The target was an AraC family transcriptional regulator from Bacillales.

Target sequence: MDISQKLKIGALKNKIKDQFGQDILNILNGQMMFEEFYRHQLMENGDYVPFNEAMCSNDTTAAIFSDEFKQIRASGHQVPLEEYEKITVTPLISLFENKYKCIVLWFGDDMFCQINLLTVLAYLEQMGYDGKVYFHTVKEMTYEVEETEIRLEGYQEIYQQVLIHHRLPEAHLMPVMYQGIRLYLEYIKVDNEITAFIKKHKDKTQDELLQRLFHRFPHYGLGDLQYIKLMEALS

Starting binder sequence: SERERLRRLFRENEGTAELSEILGFPRDYKISISPADPDDPNVFRVFVYDPITGQSFASLKVRLLGDSFEILEKLKLRR

Modelled complex:
Amino acid sequence: MDISQKLKIGALKNKIKDQFGQDILNILNGQMMFEEFYRHQLMENGDYVPFNEAMCSNDTTAAIFSDEFKQIRASGHQVPLEEYEKITVTPLISLFENKYKCIVLWFGDDMFCQINLLTVLAYLEQMGYDGKVYFHTVKEMTYEVEETEIRLEGYQEIYQQVLIHHRLPEAHLMPVMYQGIRLYLEYIKVDNEITAFIKKHKDKTQDELLQRLFHRFPHYGLGDLQYIKLMEALS
Amino acid sequence: SERERLRRLFRENEGTAELSEILGFPRDYKISISPADPDDPNVFRVFVYDPITGQSFASLKVRLLGDSFEILEKLKLRR
């Protein structure tokens, strides 16, 4: 994270601090962003928790964070339930307590982040959260952070249509989330644009193909290892 | 296997100064090991990643030296 991005984050936090004081829960997309905020002393005003999940992969359930949800998610990730509890559930205890007047969601604009964001918004609706919700889009390529106020309406239905029924929803969506959903629906196909690209370039070294994948498909939000595992599955 | 030996050596050395800085915060992690140099079978790429998200937080090139290893370089992470 560079100095310009830190200044923009600081300005957004001051506005919300003036309205809500310390009654703010900040939810970050994953442990890496959480550690960046800690390292750069960006964890002022309220509490901060990481959303350590990859909701774009594996099966899920309608009741988010139920006992069934946790068991299905752990099984899909091929980890013991105890490990899933430690990595994903325990850091979110403050979210489950439902005691904040404001929730701020720090998520990127890629498919990976947007499917996680959809799940968080659906969960807030599920639990009946009645405070203010802000989405802070963290754009890696432009170093911009944009704020959108969220009205918690319809996200449970969108979550079910997308992650359970694998259908494009009919509801109006933020453009960034609509793009993430379209990419997700392509990503979950057995044969998709990414697998077709990998098959077409089997003659490249792993490093050459990775560079091409990052250039061709930046908006999926997939990393080196995720692509390497996909290459290995197709070989 | 050499990969299994490297995996064990990596775990045994996670408390050293060099690896502690790379690993950062205490966390659960897995490693993925692959060949990194077609001309040197003792050189490997090691990804350190979150077992739930599958995202890497470190990528290393290492050389296996029998009962030890050395970190040749810390590779840039890509998204």

Nothing was measured in a laboratory: every structure and every outcome was a computer prediction.

The predicted affinity of the binder variant p.Arg27Tyr + p.Phe57Tyr + p.Arg79Glu came out behind that of the starting design, which remained the baseline. The replaced arginines had formed salt bridges with target Glu35 and Asp110. In a shifted pose, Tyr27 lay against target Ile87, Glu79 only grazed target Glu36, and position 57 lost target Met32. Removing positive charges that faced acidic residues probably contributed to the decline.

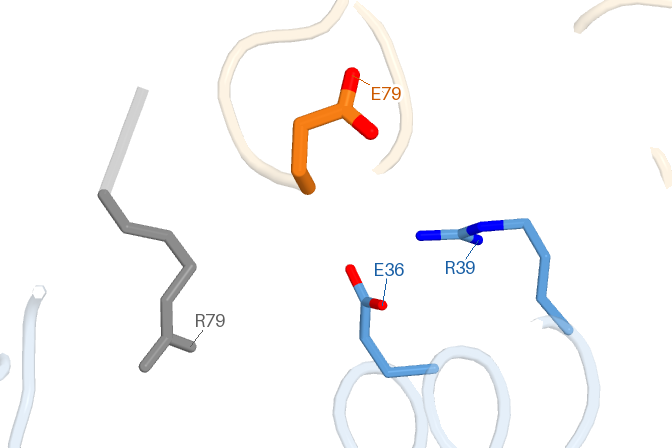
The p.Arg79Glu change is shown with the old binder laid onto the new pose, the old side chain in gray, the new one in orange, and target Glu36 and Arg39 in blue. These views use one predicted model apiece and draw its polar contacts as dashes; the text counts only contacts that most of the models share.

Following p.Ser32Ile + p.Phe47Tyr + p.Gln55Tyr + p.Phe57Tyr, predicted binding was greatly reduced from the baseline. Binder Tyr47 gained a hydrogen bond to target Asp224, but positions 32 and 47 both lost target Leu225. Position 55 traded target Phe112 for Met32, which position 57 no longer held. The new polar contact apparently could not make up for the disturbed hydrophobic packing.

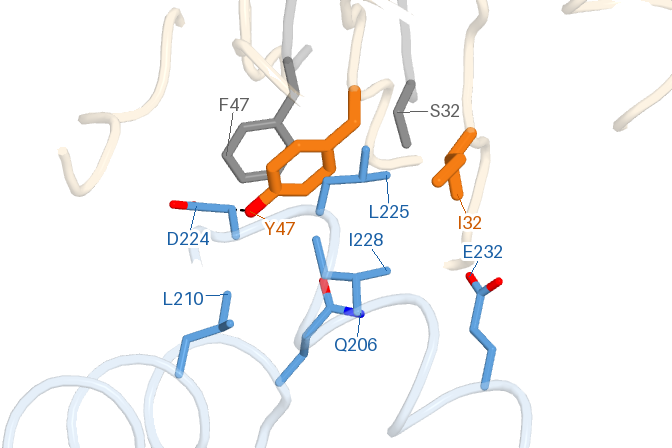
The p.Phe47Tyr + p.Ser32Ile changes are shown with target Asp224, Leu225 and Ile228.

Once p.Phe25Ser + p.Arg27Lys + p.Pro51His + p.Thr53Asn were made, the binder was expected to grip far more loosely than the baseline. Binder Phe25 had rested on target Glu35 and Tyr38, Pro51 on target Ile87, and Thr53 on target Asn52 and Glu53. The variant could not be placed reliably on the target, so the fate of these contacts was unknown.

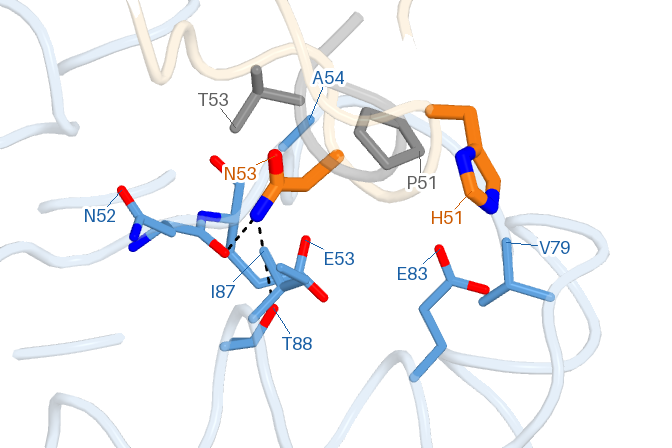
The p.Thr53Asn + p.Pro51His changes are shown with target Asn52, Glu53, Val79 and Ile87.

For the p.Phe25Leu + p.Phe57His + p.Arg78Leu variant, predicted affinity fell steeply relative to the baseline. Each replaced side chain had supplied packing, including Phe57 against target Met32 and Arg78 against target Phe214. No trustworthy arrangement of the complex emerged, and the loss could not be traced to a particular change.

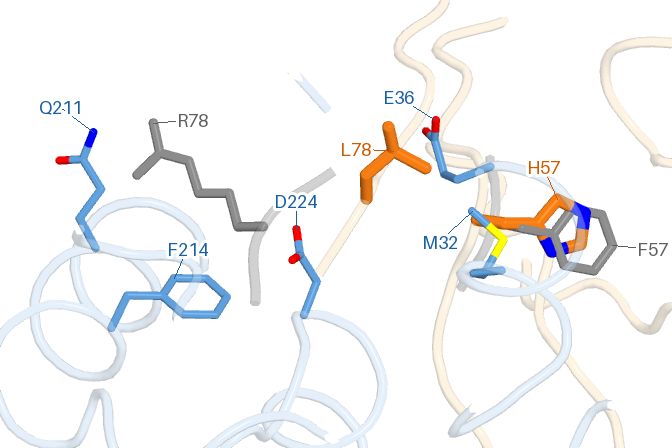
The p.Arg78Leu + p.Phe57His changes are laid onto the earlier design's pose, with target Met32, Glu36 and Phe214.

Set against the baseline, the computed affinity of p.Glu2Asp + p.Pro35Lys + p.Tyr49Ile + p.Thr53Gln came out ahead, and all these changes were carried forward. Binder Gln53 kept threonine's packing against target Asn52 and Glu53, reached Phe112, and hydrogen-bonded to the target backbone at Asn29, Phe51 and Glu53. Its own backbone bonded to target Gln226. Glutamine's long reach and its amide, which both donates and accepts hydrogen bonds, plausibly suited this site.

The pose also shifted, bringing the backbone of binder Gly54 into hydrogen bonds with that of target Asp224 and Leu225, while binder Lys30 bonded to the backbone of target His77. Binder Ile49 touched target Leu225 more lightly than tyrosine had, and positions 2 and 35 made no lasting contact before or after. Gln53 was the likeliest contributor, although it was not tested alone.

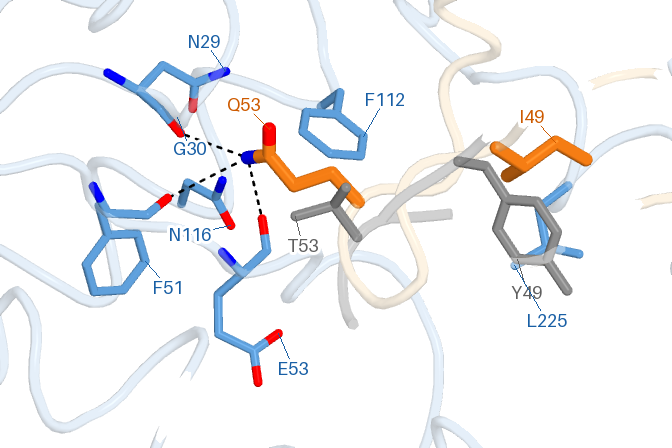
The p.Thr53Gln + p.Tyr49Ile changes are shown with target Asn29, Phe51, Glu53, Phe112 and Leu225.

Following p.Phe25Gly + p.Phe47Leu + p.Gln55Arg, predicted binding was greatly enhanced, and this variant became the baseline. Where binder Gln55 had leaned on target Met32, Arg55 lay against target Phe112 and hydrogen-bonded to the backbone of target Gly221. Arginine can cover an aromatic ring while donating to a carbonyl, and that may have helped here. Binder Pro51 also gained packing with target Ile87. Meanwhile, binder positions 25 and 27 lost their contacts with target Glu35, and Leu47 only skimmed the target, suggesting that those interactions were dispensable in this pose. The changes' separate effects were not resolved.

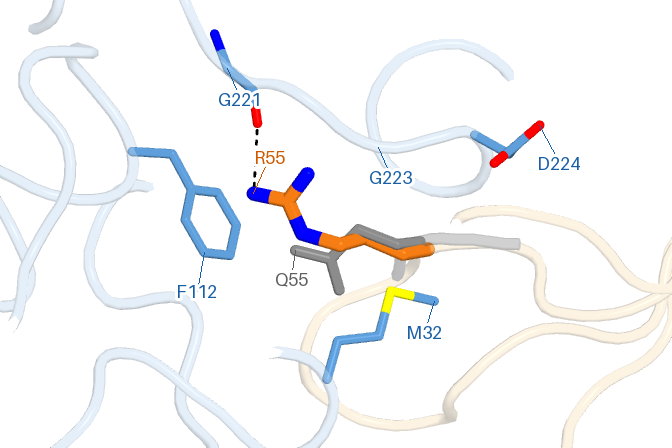
The p.Gln55Arg change is shown with target Met32, Phe112 and Gly221.

With p.Ile22Val + p.Pro26Lys + p.Ile33Val in place, the binder was predicted to grip about as tightly as the baseline, which was retained. Binder positions 22 and 33 had no persistent target contact with either side chain, and Lys26 merely brushed target Glu35. The even result fitted changes lying outside the main interface, although binder Gln53 lost its bond to target Asn29.

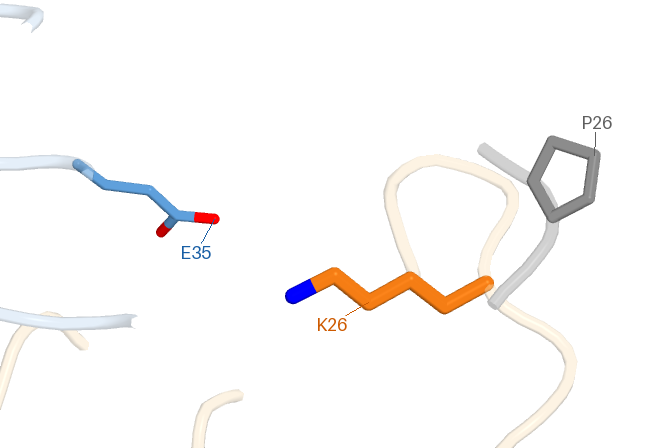
The p.Pro26Lys change is shown with target Glu35.

For the p.Asp28Asn + p.Ser32Phe + p.Ser34Tyr + p.Phe57Tyr variant, modelled affinity fell below the baseline. Neutralizing binder Asp28 removed a like-charge encounter with target Glu83, but also a salt bridge with target Lys86. Phe32 packed against target Ile228 in place of serine's hydrogen bond to target Gln206. Tyr34 added packing and a hydrogen bond to target Asp207, and Tyr57 settled on target Met32. The lost polar pairings may have outweighed these additions.

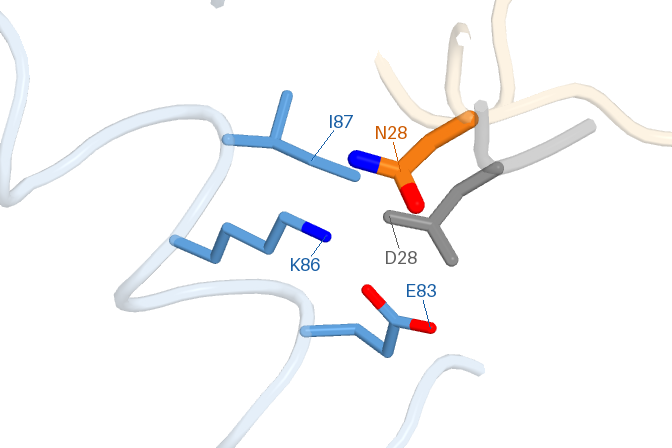
The p.Asp28Asn change is shown with target Glu83, Lys86 and Ile87.

The predicted affinity of p.Lys30Leu + p.Ile49His + p.Gln53Met came out far behind the baseline. Binder Met53 still filled the site by target Asn52, Glu53 and Phe112, but lacked glutamine's side-chain hydrogen bonds. Leu30 likewise gave up lysine's bond to the backbone of target His77, while His49 lay against target Asp224 and Leu225. The result suggested that filling space was a poor substitute for bonding to the target backbone.

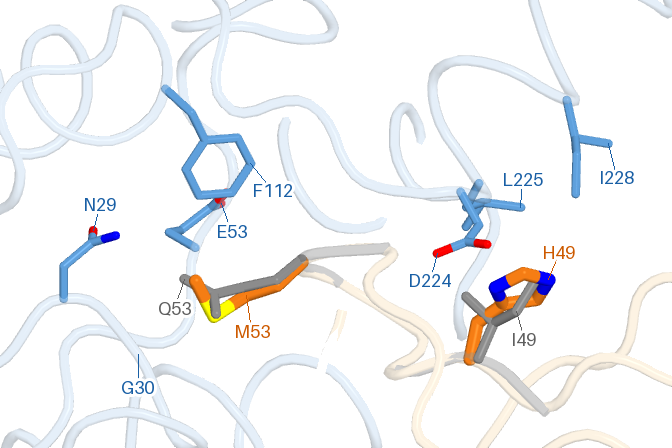
The p.Gln53Met + p.Ile49His changes are shown with target Asn29, Glu53, Phe112, Asp224 and Leu225.

Following p.Asp28Asn + p.Lys30Arg + p.Arg45Phe + p.Arg79Lys, computed binding was reduced from the baseline. Binder Arg30 preserved the bond to target His77, and position 79 remained marginal. However, Asn28 and Phe45 could not form the former salt bridges with target Lys86 and Asp207. Poorer charge pairing was a reasonable explanation, even though binder Arg27 regained its bridge to target Glu35.

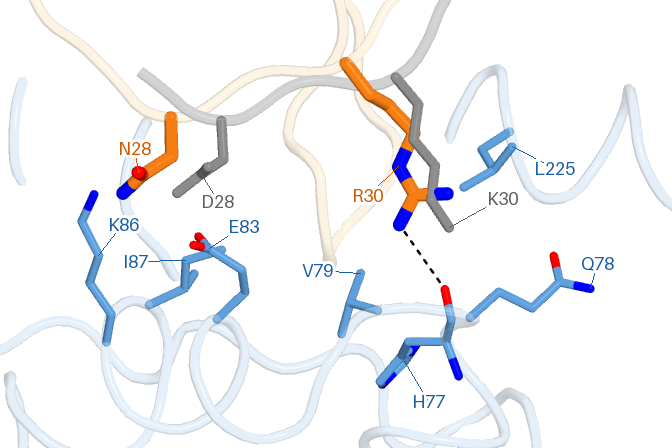
The p.Asp28Asn + p.Lys30Arg changes are shown with target His77, Glu83, Lys86 and Ile87.

Once p.Ser32Ala + p.Pro51Leu + p.Gln53Phe were made, the binder was expected to hold the target much more loosely than the baseline. Alanine lacked the hydroxyl of binder Ser32, a partner of target Gln206, and phenylalanine offered a bulky ring in place of the Gln53 amide. Pro51, which had rested on target Ile87, was also gone. Any of these could have mattered, but the modelled placement was too uncertain to tell.

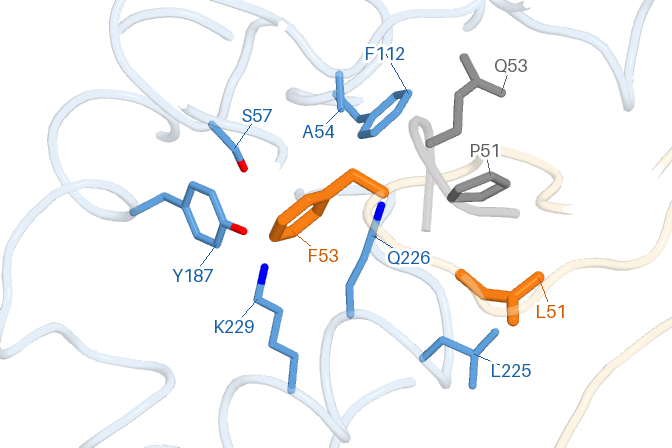
The p.Gln53Phe + p.Pro51Leu changes are shown with target Ala54, Phe112, Leu225 and Gln226.

For the p.Ser34Leu + p.Ile52Leu + p.Gly54Tyr + p.Arg78Val variant, predicted affinity dropped far below the baseline. Binder Ile52 had nestled among target Glu53, His77, Val79 and Ile87, and Gly54 had bonded backbone to backbone with target Asp224 and Leu225. Different branching at 52 or a large ring at 54 might have disrupted that close fit, though there was no dependable pose to confirm it.

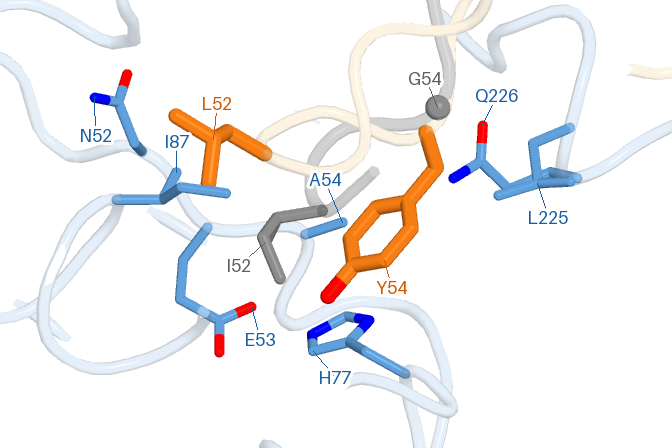
The p.Ile52Leu + p.Gly54Tyr changes are laid onto the earlier design's pose, with target Glu53, His77, Ile87 and Leu225.

Compared with the baseline, the modelled affinity of p.Lys30His + p.Ser34His + p.Gln53Asp + p.Phe57Leu came out far behind. Binder Asp53 kept only its backbone bond to target Gln226. Aspartate is shorter than glutamine and, when charged, cannot donate hydrogen bonds, which probably explained the missing side-chain contacts. Binder His30 also lost the bond to target His77, lying against target Leu225 instead.

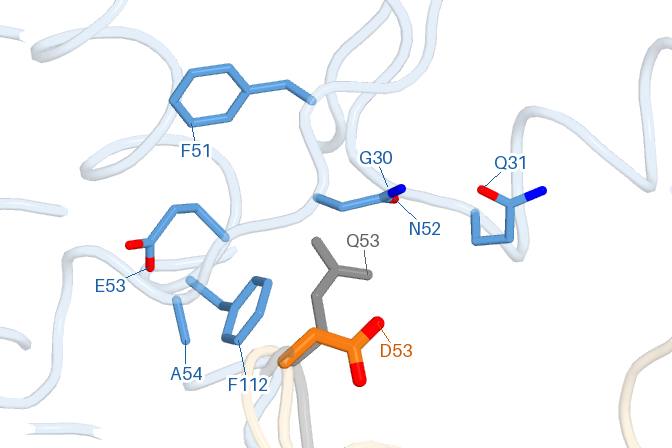
The p.Gln53Asp change is shown with target Phe51, Asn52, Glu53 and Phe112.

Following p.Asp28Glu + p.Ile52Ala + p.Gln53Asn + p.Arg55Ser, predicted binding was sharply reduced from the baseline. The changes shortened binder side chains 52, 53 and 55, which had reached target residues including Val79, Asn29 and Gly221, respectively. Asparagine retained an amide but may have held it too far from its partners. This remained conjecture, as the binder had no well-defined position on the target.

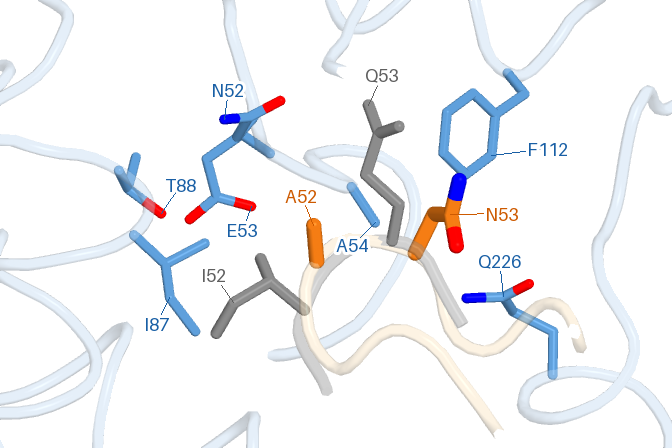
The p.Gln53Asn + p.Ile52Ala changes are laid onto the earlier design's pose, with target Asn52, Glu53, Ile87 and Phe112.

With p.Pro51Met + p.Gln53Glu + p.Gly54Ala in place, the binder was predicted to grip far more loosely than the baseline. Binder Ala54 kept the backbone bonds to target Asp224 and Leu225, and position 51 moved from target Ile87 to Val79. Glu53 bonded to the backbone of target Gln31 but lost glutamine's hydrogen bonds. Since glutamate is similar in size, its charge and lack of a donor were plausible causes. The binder also lost its salt bridge with target Lys86 and its Lys30 bond to target His77.

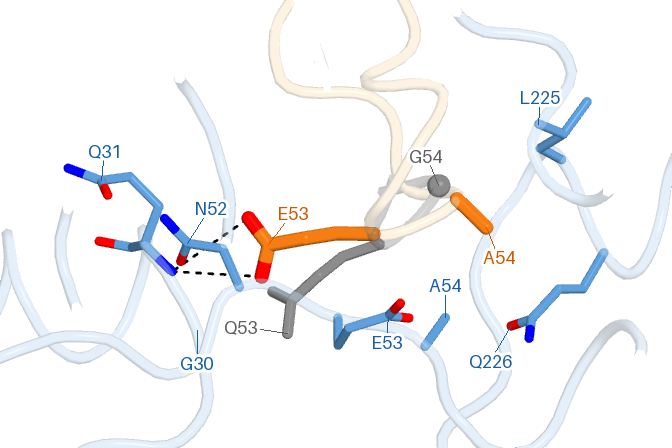
The p.Gln53Glu + p.Gly54Ala changes are shown with target Gly30, Gln31, Asn52, Leu225 and Gln226.

The best design overall carried p.Glu2Asp + p.Phe25Gly + p.Pro35Lys + p.Phe47Leu + p.Tyr49Ile + p.Thr53Gln + p.Gln55Arg. It was predicted to bind far better than the starting design, and its interface was modelled with confidence.

Final binder sequence: SDRERLRRLFRENEGTAELSEILGGPRDYKISISKADPDDPNVFRVLVIDPIQGRSFASLKVRLLGDSFEILEKLKLRR

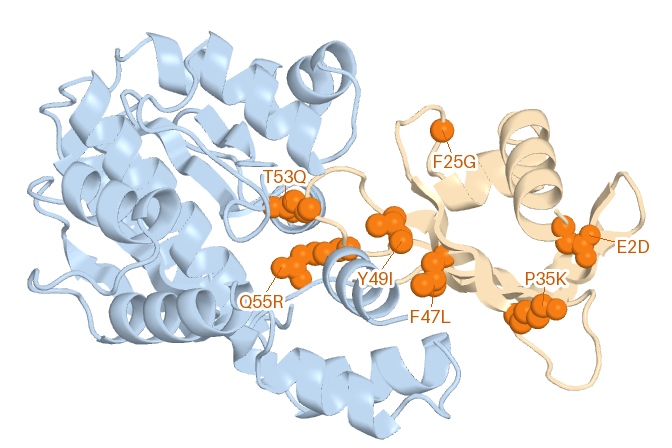
The whole final complex is shown with the target in pale blue, the binder in pale orange, and the side chains that differ from the start as orange spheres.

Taken together, the predictions favored an interface centered on binder loop 51–56, with much of its hydrogen bonding directed at the target backbone. Because changes always came in groups, each positional preference was an inference. The best supported was glutamine at 53, a neutral amide long enough to reach target Asn29, Phe51 and Glu53. Around it, the favored binder placed nonpolar Pro51 and Ile52 against the target patch around Ile87, compact Gly54 and polar Ser56 beside target Asp224, and a long donor, Arg55, by target Phe112 and Gly221.

Outside that loop, the predictions favored complementary charges, with binder Asp28 facing target Lys86 and binder Arg45 facing target Asp207. Further support came from a long donor at binder 30 for target His77, serines at 32 and 34 for target Gln206, and hydrophobic Ile49 for target Leu225. Aromatic rings at binder 25 and 47 were dispensable. The predictions argued against acidic, hydrophobic or shorter residues at 53, against reshaping its neighbors at 51, 52 and 54, and against trading the supporting salt bridges and hydrogen bonds for extra bulk.